The target was a bacterial Maf-like protein with this sequence: MTITICGSMQFHGEMRRLKKDLEAAGHTVFVPKGIDLMDTAGYVVPQEDDLRIAHKIEHDFIREHFRRIEKCDAILVANYAKKGIPDYIGGNTFLEMGLAFWLGKKIYLLNPVPDMEYRTEMHAMQPVVIDGDLSKIT

The starting design was a 70-residue minibinder: RQEMLDRFLEVARSIKDDSIRSMLLEIYERMAAFATGSPEQIALLRGVLRMAEKWQALDAAGIDIDDRSF

Predicted complex (target, then binder):
């Protein structure tokens, strides 16, 4: 199946590991576009005279990532501890979960729904918590 | 629910971060196209609106809730 991984850039190493393991299991996997660029040994943010170009590139990354969510079978939320909150899901990732829910995509959480101010809304999306067991993504 | 969609758009337009504003506007367009008023959609809309408002408040306080920073 086709899986789009969502999560904080802080978890880039973990998401790369998840991608590798899921691909070994026969899935097609995408990670956030910024992680792909980190593979080139330090993505360089455009300077002041390139800000207009940088904004267009970021818009393209957002639209591409949303398009990947639209085309995938499921998303996997890579939620780990951040800012002292276990299983942290930040605002960008919550928006991506909301998009997947509107589109009828399966939403898998690597770890339990975090105790954050929007936890009720996340539960309403009926995500499947896999507790680190990638074989549950079917 | 139209009131929540209008408020969502207002919050989205107020966000200074161009990337976050773009995400919110993309989601707004999709939600507005499918707004049926079901309990699930109302709950989702409320949650997304609260998150956008929370983002706005935390950004004003200088607190980082961004998923894209290290």
């Amino acid at each position: 199946m086709t899986i789009t991984i969502c999560g904080s850039m802080q978890f880039h190493g973990e998401m790369r590991r998840l991608k590798k393991d899921l691909e070994a299991a026969g899935h097609t996997v995408f990670v956030p576009k910024g992680i792909d660029l980190m593979d080139t040994a330090g993505y360089v943010v455009p300077q002041e005279d390139d800000l207009r170009i940088a904004h267009k590139i970021e818009h393209d990354f957002i639209r591409e990532h949303f398009r990947r969510i639209e085309k995938c079978d499921a998303i996997l939320v890579a939620n780990y501890a951040k800012k002292g909150i276990p299983d942290y899901i930040g605002g960008n990732t919550f928006l991506e979960m909301g998009l997947a829910f509107w589109l009828g995509k399966k939403i898998y959480l690597l770890n339990p729904v975090p105790d954050m101010e929007y936890r009720t809304e996340m539960h309403a999306m009926q995500p499947v918590v896999i507790d680190g067991d990638l074989s549950k993504i079917t | 629910r139209q009131e929540m969609l209008d408020r969502f758009l207002e919050v989205a337009r107020s966000i200074k971060d161009d990337s976050i504003r773009s995400m919110l506007l993309e989601i707004y367009e999709r939600m507005a196209a499918f707004a049926t008023g079901s309990p699930e959609q109302i709950a989702l809309l409320r949650g997304v609106l609260r998150m956008a408002e929370k983002w706005q408040a935390l950004d004003a306080a200088g607190i980082d809730i961004d998923d894209r920073s290290f």

The binder's second and third helices lay across a hydrophobic patch formed by target F66, F94, L95, L99, F101 and W102. Charged target residues, including E58, R63, E70 and E117, lined the rim, and the binder's C-terminal loop ran near target S8, M9 and K82. All structures and binding effects were computed with a model rather than measured.

Trial 1 changed D to P at position 67, where the loop aspartate had grazed target S8, K82, N92 and their neighbors. Predicted binding worsened, and the starting design stayed. The variant could not be placed with confidence, so contacts offered no explanation, although proline removes both a charge and a backbone hydrogen bond donor.

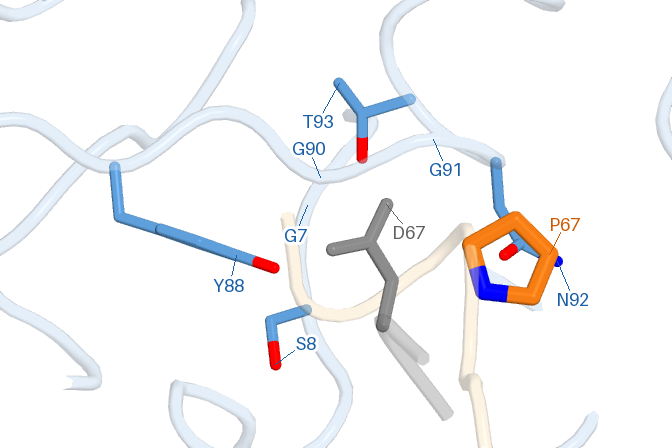
D to P at position 67, overlaid on the earlier pose, with the old side chain gray, the new one orange and target residues, including S8, Y88 and N92, blue. In every panel, a dashed line is a polar contact in that particular model; the text follows the consensus of the predictions, so the two can differ.

Trial 2 changed R to P at position 30 and M to R at position 51. The arginine had formed a salt bridge with target E70, and the methionine had rested on target F94, L95 and Y118. With these swapped in, the binder was predicted to be weaker, and both were dropped. No reliable pose emerged. A proline within a helix or a charge against hydrophobic residues could have been responsible.

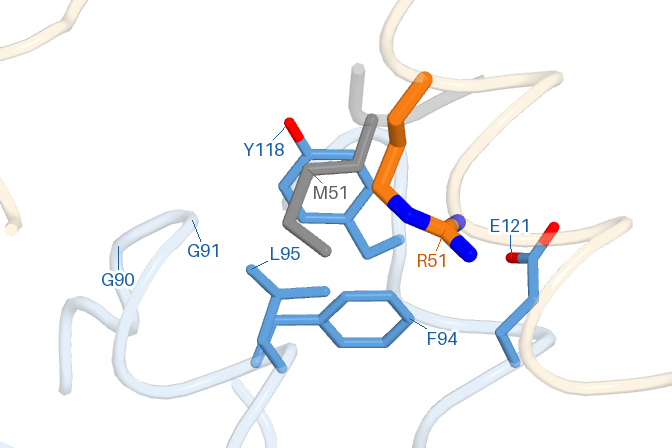
M to R at position 51, near target F94, L95, Y118 and E121.

Trial 3 changed L to Y at position 24, which had touched target L95, and S to N at position 69, which had brushed target S8 and M9. In a word, the prediction was worse, and neither was kept. The variant's placement was uncertain, leaving the cause unresolved.

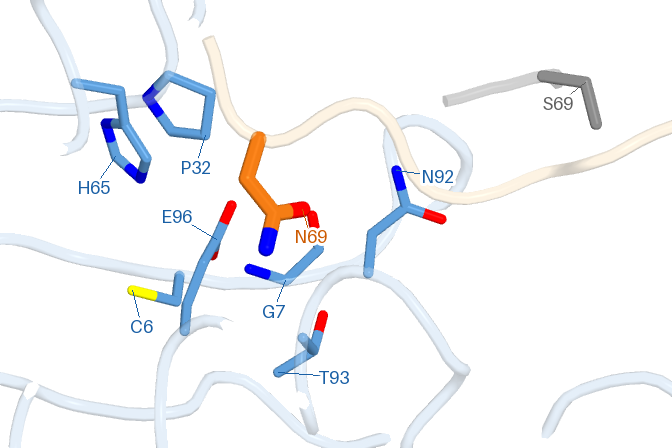
S to N at position 69, overlaid on the earlier pose near target H65, N92 and E96.

Trial 4 changed L to R at position 44, in the third helix, where leucine had contacted target G98, F101 and W102. Predicted binding improved greatly, making this the best design so far. The arginine still lay against both rings, while binder I20 gained contact with target L95 and binder V48 with target W102, and a few other contacts lapsed. Arginine may have suited this spot because it can cover aromatic surfaces while leaving its charged tip in water.

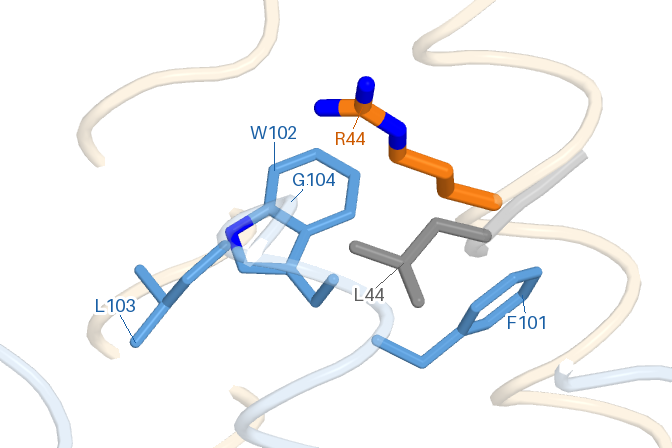
L to R at position 44, with the two binders overlaid beside target F101 and W102.

Trial 5 changed R to E at position 44, against target F101 and W102, and W to K at position 55, where tryptophan had touched target L95 and hydrogen-bonded to the backbone of target G91. The binder ended up far weaker in the model, and both were discarded. No dependable pose was found. Plausibly glutamate covered the rings poorly, or lysine put a charge on a nonpolar surface.

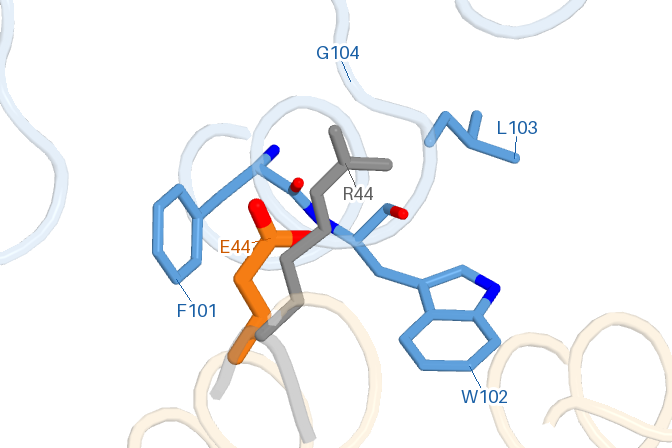
R to E at position 44, overlaid on the earlier pose beside target F101 and W102.

Trial 6 changed F to T at position 34 and G to V at position 47, which had only skimmed target W102 and F101, respectively. The prediction, in short, was better, and both were carried forward. Threonine hydrogen-bonded to target W102, valine settled against target F101 and A124, and binder R44 gained a hydrogen bond to the backbone of target F101. Either the new polar contacts or the added packing could have accounted for the gain.

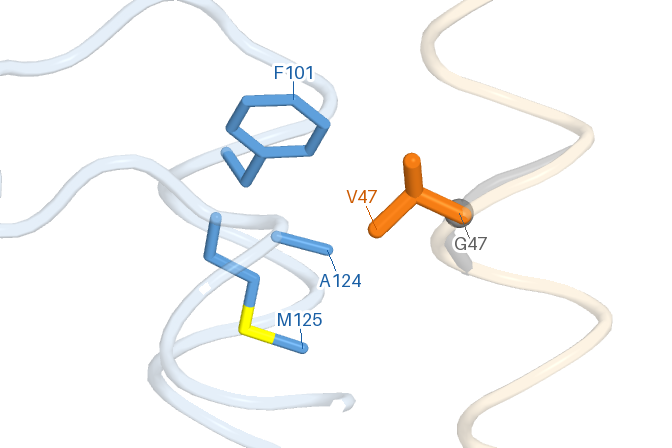
G to V at position 47, with target F101, A124 and M125.

Trial 7 changed M to S at position 51, K to I at position 54 and W to L at position 55, all in the third helix. Methionine and tryptophan had both pressed on target F94 and L95, and lysine had formed a salt bridge with target E121. Computed binding improved, and all three entered the best design so far. Serine touched target F94, isoleucine lay along target E117, Y118 and E121, and leucine covered target F94, L95 and Y118. Binder S19 and I20 also reached target N92, suggesting that less bulk let the helices seat better.

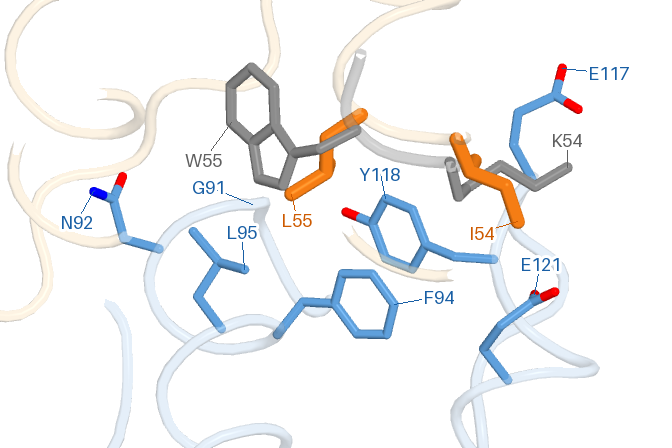
W to L at position 55 and K to I at position 54, with target F94, L95, Y118 and E121.

Trial 8 changed I back to K at position 54, beside target E117, Y118 and E121, and D to G at position 66, in light contact with target K83 and N92. Swapping these in gave a binder predicted to be stronger, and both were kept. Lysine regained its salt bridge with target E121 and a hydrogen bond to the backbone of target E117, while glycine remained peripheral. Charge pairing was a likely reason, although a more flexible, less acidic loop could also have helped.

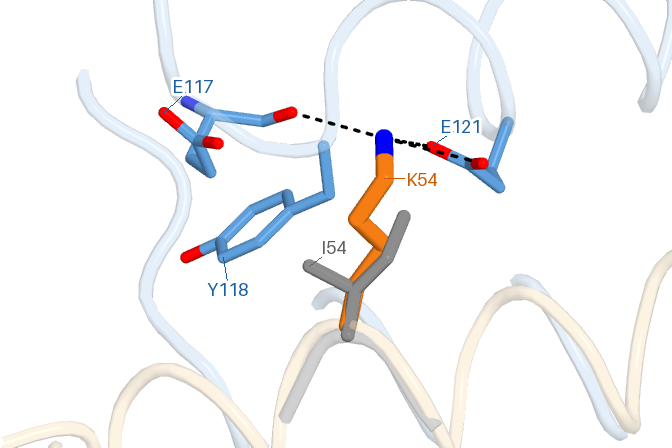
I to K at position 54, with target E117, Y118 and E121.

Trial 9 changed S back to M at position 51, where serine had touched target F94 and E121. In a word, the prediction was worse, so serine stayed. Methionine reached more of the target, meeting F94, L95, G98 and M125, but binder V48 lost contact with target G98. The larger side chain may have propped the helix away from the surface, so that extra contacts did not mean a better fit.

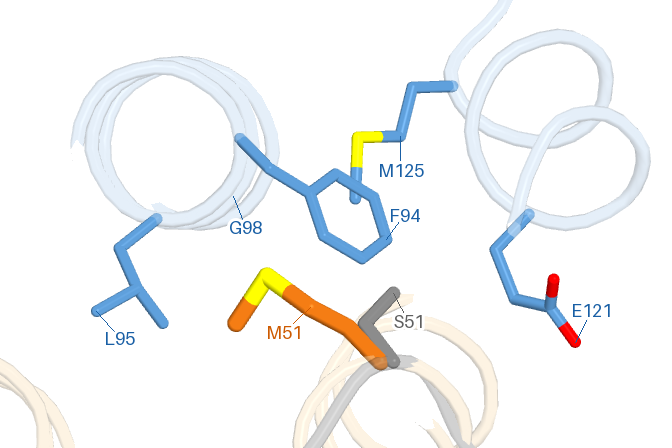
S to M at position 51, with target F94, L95, G98 and M125.

Trial 10 changed I to V at position 20 and L to F at position 24. Both second-helix residues had leaned on target L95, and the isoleucine also on target G91 and N92. Modelled binding worsened, and the pair was dropped. Valine hardly reached the target, and although phenylalanine still met target L95, binder M23 no longer did. Either size change could have disturbed the packing around that leucine.

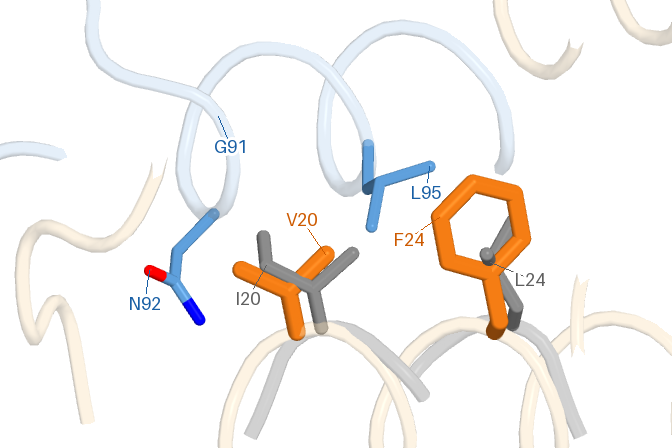
I to V at position 20 and L to F at position 24, with target G91, N92 and L95.

Trial 11 changed M to D at position 31, Q to Y at position 41 and D to Y at position 64. The first two had rested against target W102, and the third had grazed target K83. With these in place, the binder was predicted to be much weaker, and none was kept. Aspartate hydrogen-bonded to target W102, but binder T34 lost its own bond there and binder A35 lost contact. The tyrosines touched what their predecessors had. Burying a charge beside the ring was a plausible cause, though it was not tested alone.

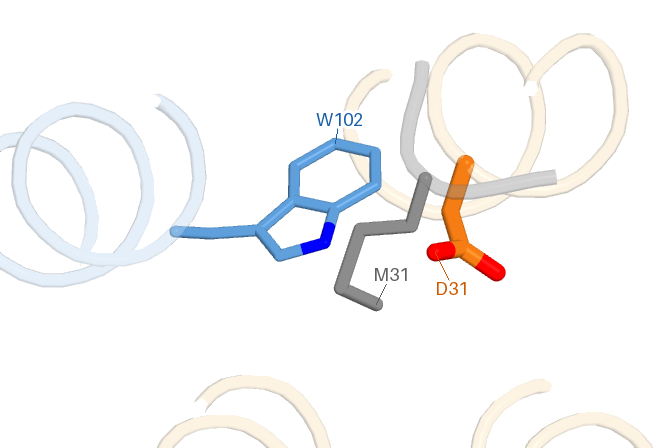
M to D at position 31, beside target W102.

Trial 12 changed R to M at position 1, where arginine had made no consistent contact with the target. The prediction was, simply put, better, and the variant became the best design so far. Methionine lay against target W102, probably extending the nonpolar cover around that ring.

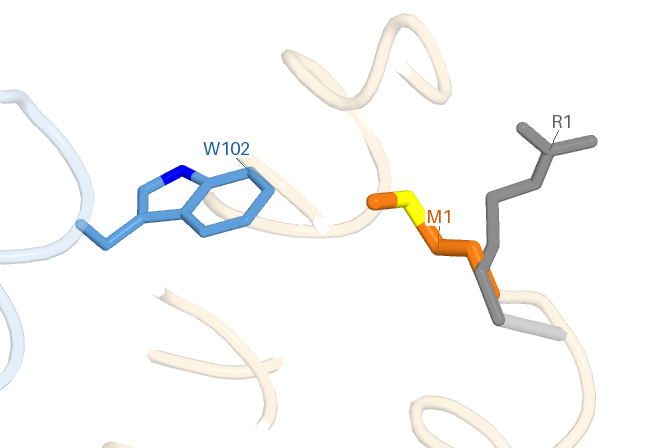
R to M at position 1, beside target W102.

Trial 13 changed D to F at position 18, S to N at position 19 and T to E at position 34. Aspartate had brushed target H55, while serine and threonine had hydrogen-bonded to target N92 and W102, respectively. Predicted binding held about steady, and the changes were not adopted. Phenylalanine settled on target H55, asparagine lost the serine's bond, and glutamate bonded to target W102 but sat near the like charge of target E70. Gains and losses may have cancelled.

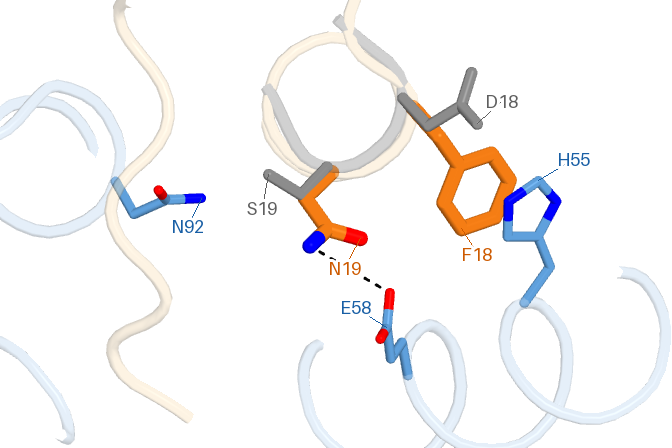
S to N at position 19 and D to F at position 18, with target H55, E58 and N92.

Trial 14 changed E to Y at position 26, where glutamate had hydrogen-bonded to target H59 and touched target R63 and F66. The variant was expected to bind much like the best design so far and was set aside. Tyrosine kept the latter contacts and bonded to target E70 instead, but binder R30 withdrew from target F66 and L99, perhaps offsetting any benefit.

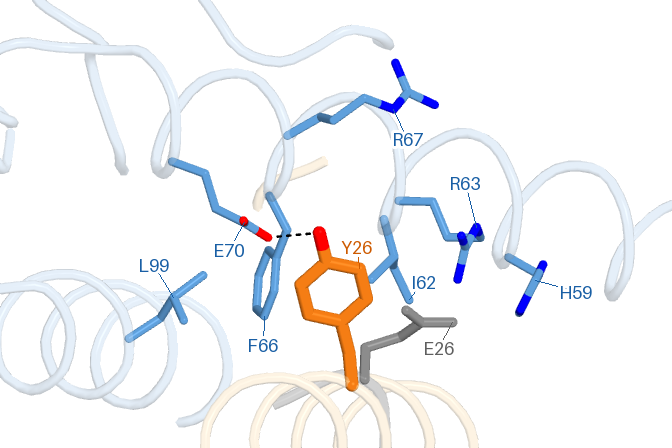
E to Y at position 26, with target H59, R63, F66 and E70.

Trial 15 changed F to H at position 70, whose ring had met target E58, F61 and I62 while its backbone bonded to that of target G34. In a word, the prediction was neutral, and phenylalanine stayed. Histidine preserved those contacts, touched target H65 and hydrogen-bonded to target E58. The added bond may only have repaid the cost of taking polar groups out of water.

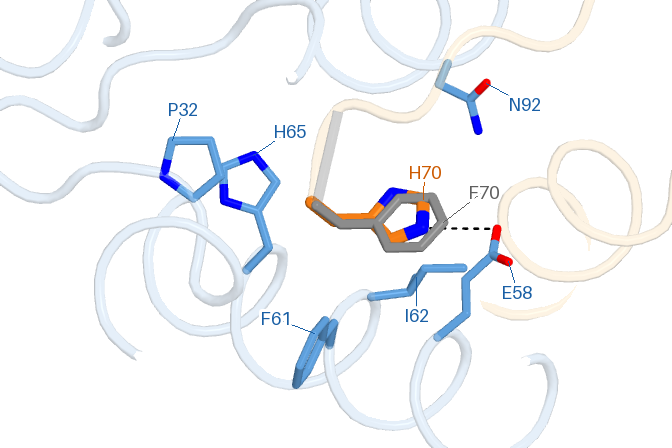
F to H at position 70, with target E58, F61, I62 and H65.

Trial 16 changed R to V at position 30, where arginine had lain across target F66 and L99 and formed a salt bridge with target E70. Computed binding was essentially steady, and arginine was retained. Valine touched target E70 and L99, while binder E26 gained a salt bridge with target R67. The original bridge thus appeared dispensable, or replaceable by one nearby.

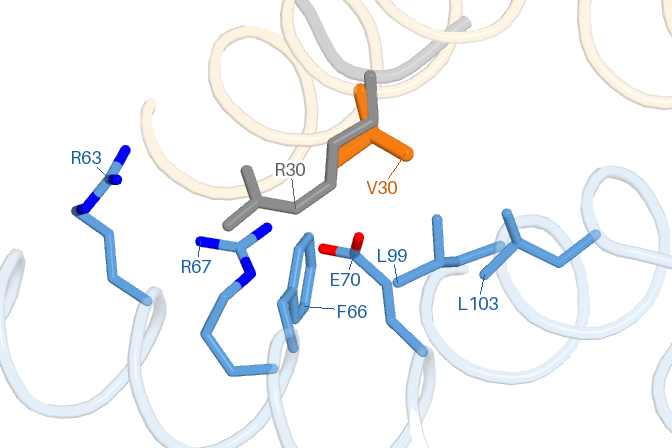
R to V at position 30, with target F66, R67, E70 and L99.

Trial 17 changed T back to F at position 34 and D to I at position 67. Threonine had hydrogen-bonded to target W102, and aspartate by now had a hydrogen bond to target S8 and a salt bridge with target K82. The swap left the binder far weaker in the model and was rejected. All of those bonds disappeared: phenylalanine moved against target E70, and isoleucine kept only a backbone bond to target N92. Lost polar pairing at either site could have explained the decline.

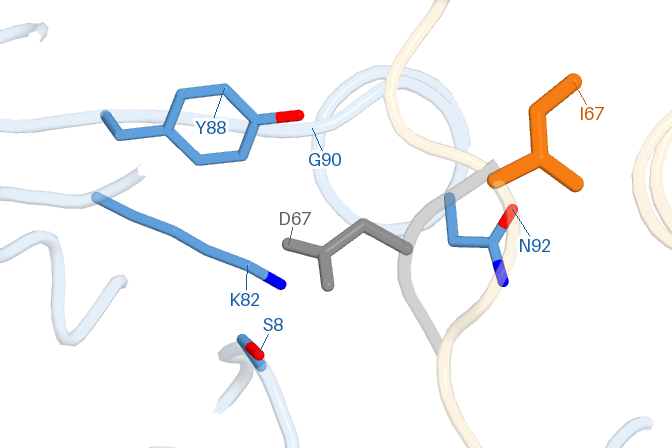
D to I at position 67, with target S8, K82, Y88 and N92.

Trial 18 changed Q to L at position 41, R to K at position 50 and L to R at position 58. The first had touched target W102, the second target E121, and the third target E117 and Y118. Summed up, the prediction was neutral, and none was carried forward. Positions 41 and 50 kept their partners, while the new arginine formed a salt bridge with target E117 and a hydrogen bond to target Y118. Such bonds at the rim may have added little because water competes for them.

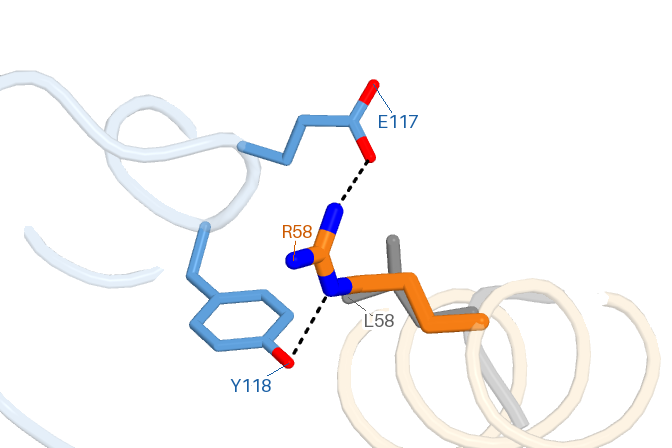
L to R at position 58, with target E117 and Y118.

The best design overall came from trial 12 and was predicted to bind far better than the start, with a confidently modelled interface. It differed from the start in carrying M1, T34, R44, V47, S51, L55 and G66.

Its sequence was: MQEMLDRFLEVARSIKDDSIRSMLLEIYERMAATATGSPEQIARLRVVLRSAEKLQALDAAGIDIGDRSF

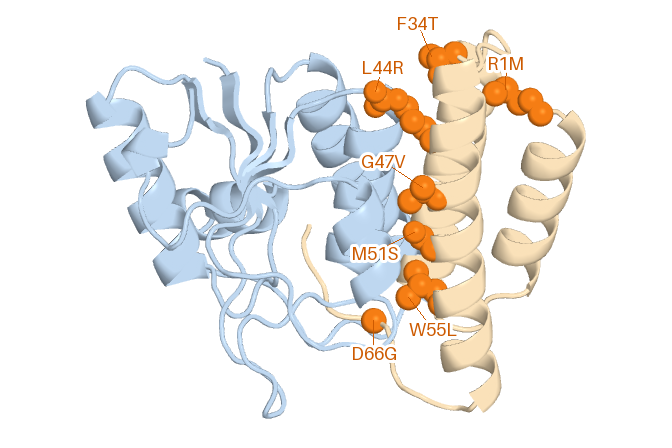
The whole final complex, with the target pale blue, the binder pale orange and side chains that differ from the start as orange spheres.

Taken together, the predictions favored a binder that covered the target's hydrophobic patch with closely fitted nonpolar side chains. Binder I20, M23, L24, I27 and L55 surrounded target L95, binder V47 met target F101, and binder M1 and M31 lay against target W102. Single changes gave the clearest support to arginine over leucine at position 44, small serine over methionine at position 51, and methionine over arginine at position 1. The favored polar contacts, supported mostly by combined changes, joined binder T34 to target W102, binder K54 to target E121, and binder D67 to target S8 and K82.

The predictions disfavored replacing binder D67 and adding bulk at position 51. Less certainly, because other changes accompanied them, they disfavored acidic residues at positions 31 and 44, lysine at 55, proline at 30, and resized side chains at 20 and 24. Binder positions 18, 26, 58 and 70 tolerated the alternatives tried, but new contacts there brought no clear predicted gain.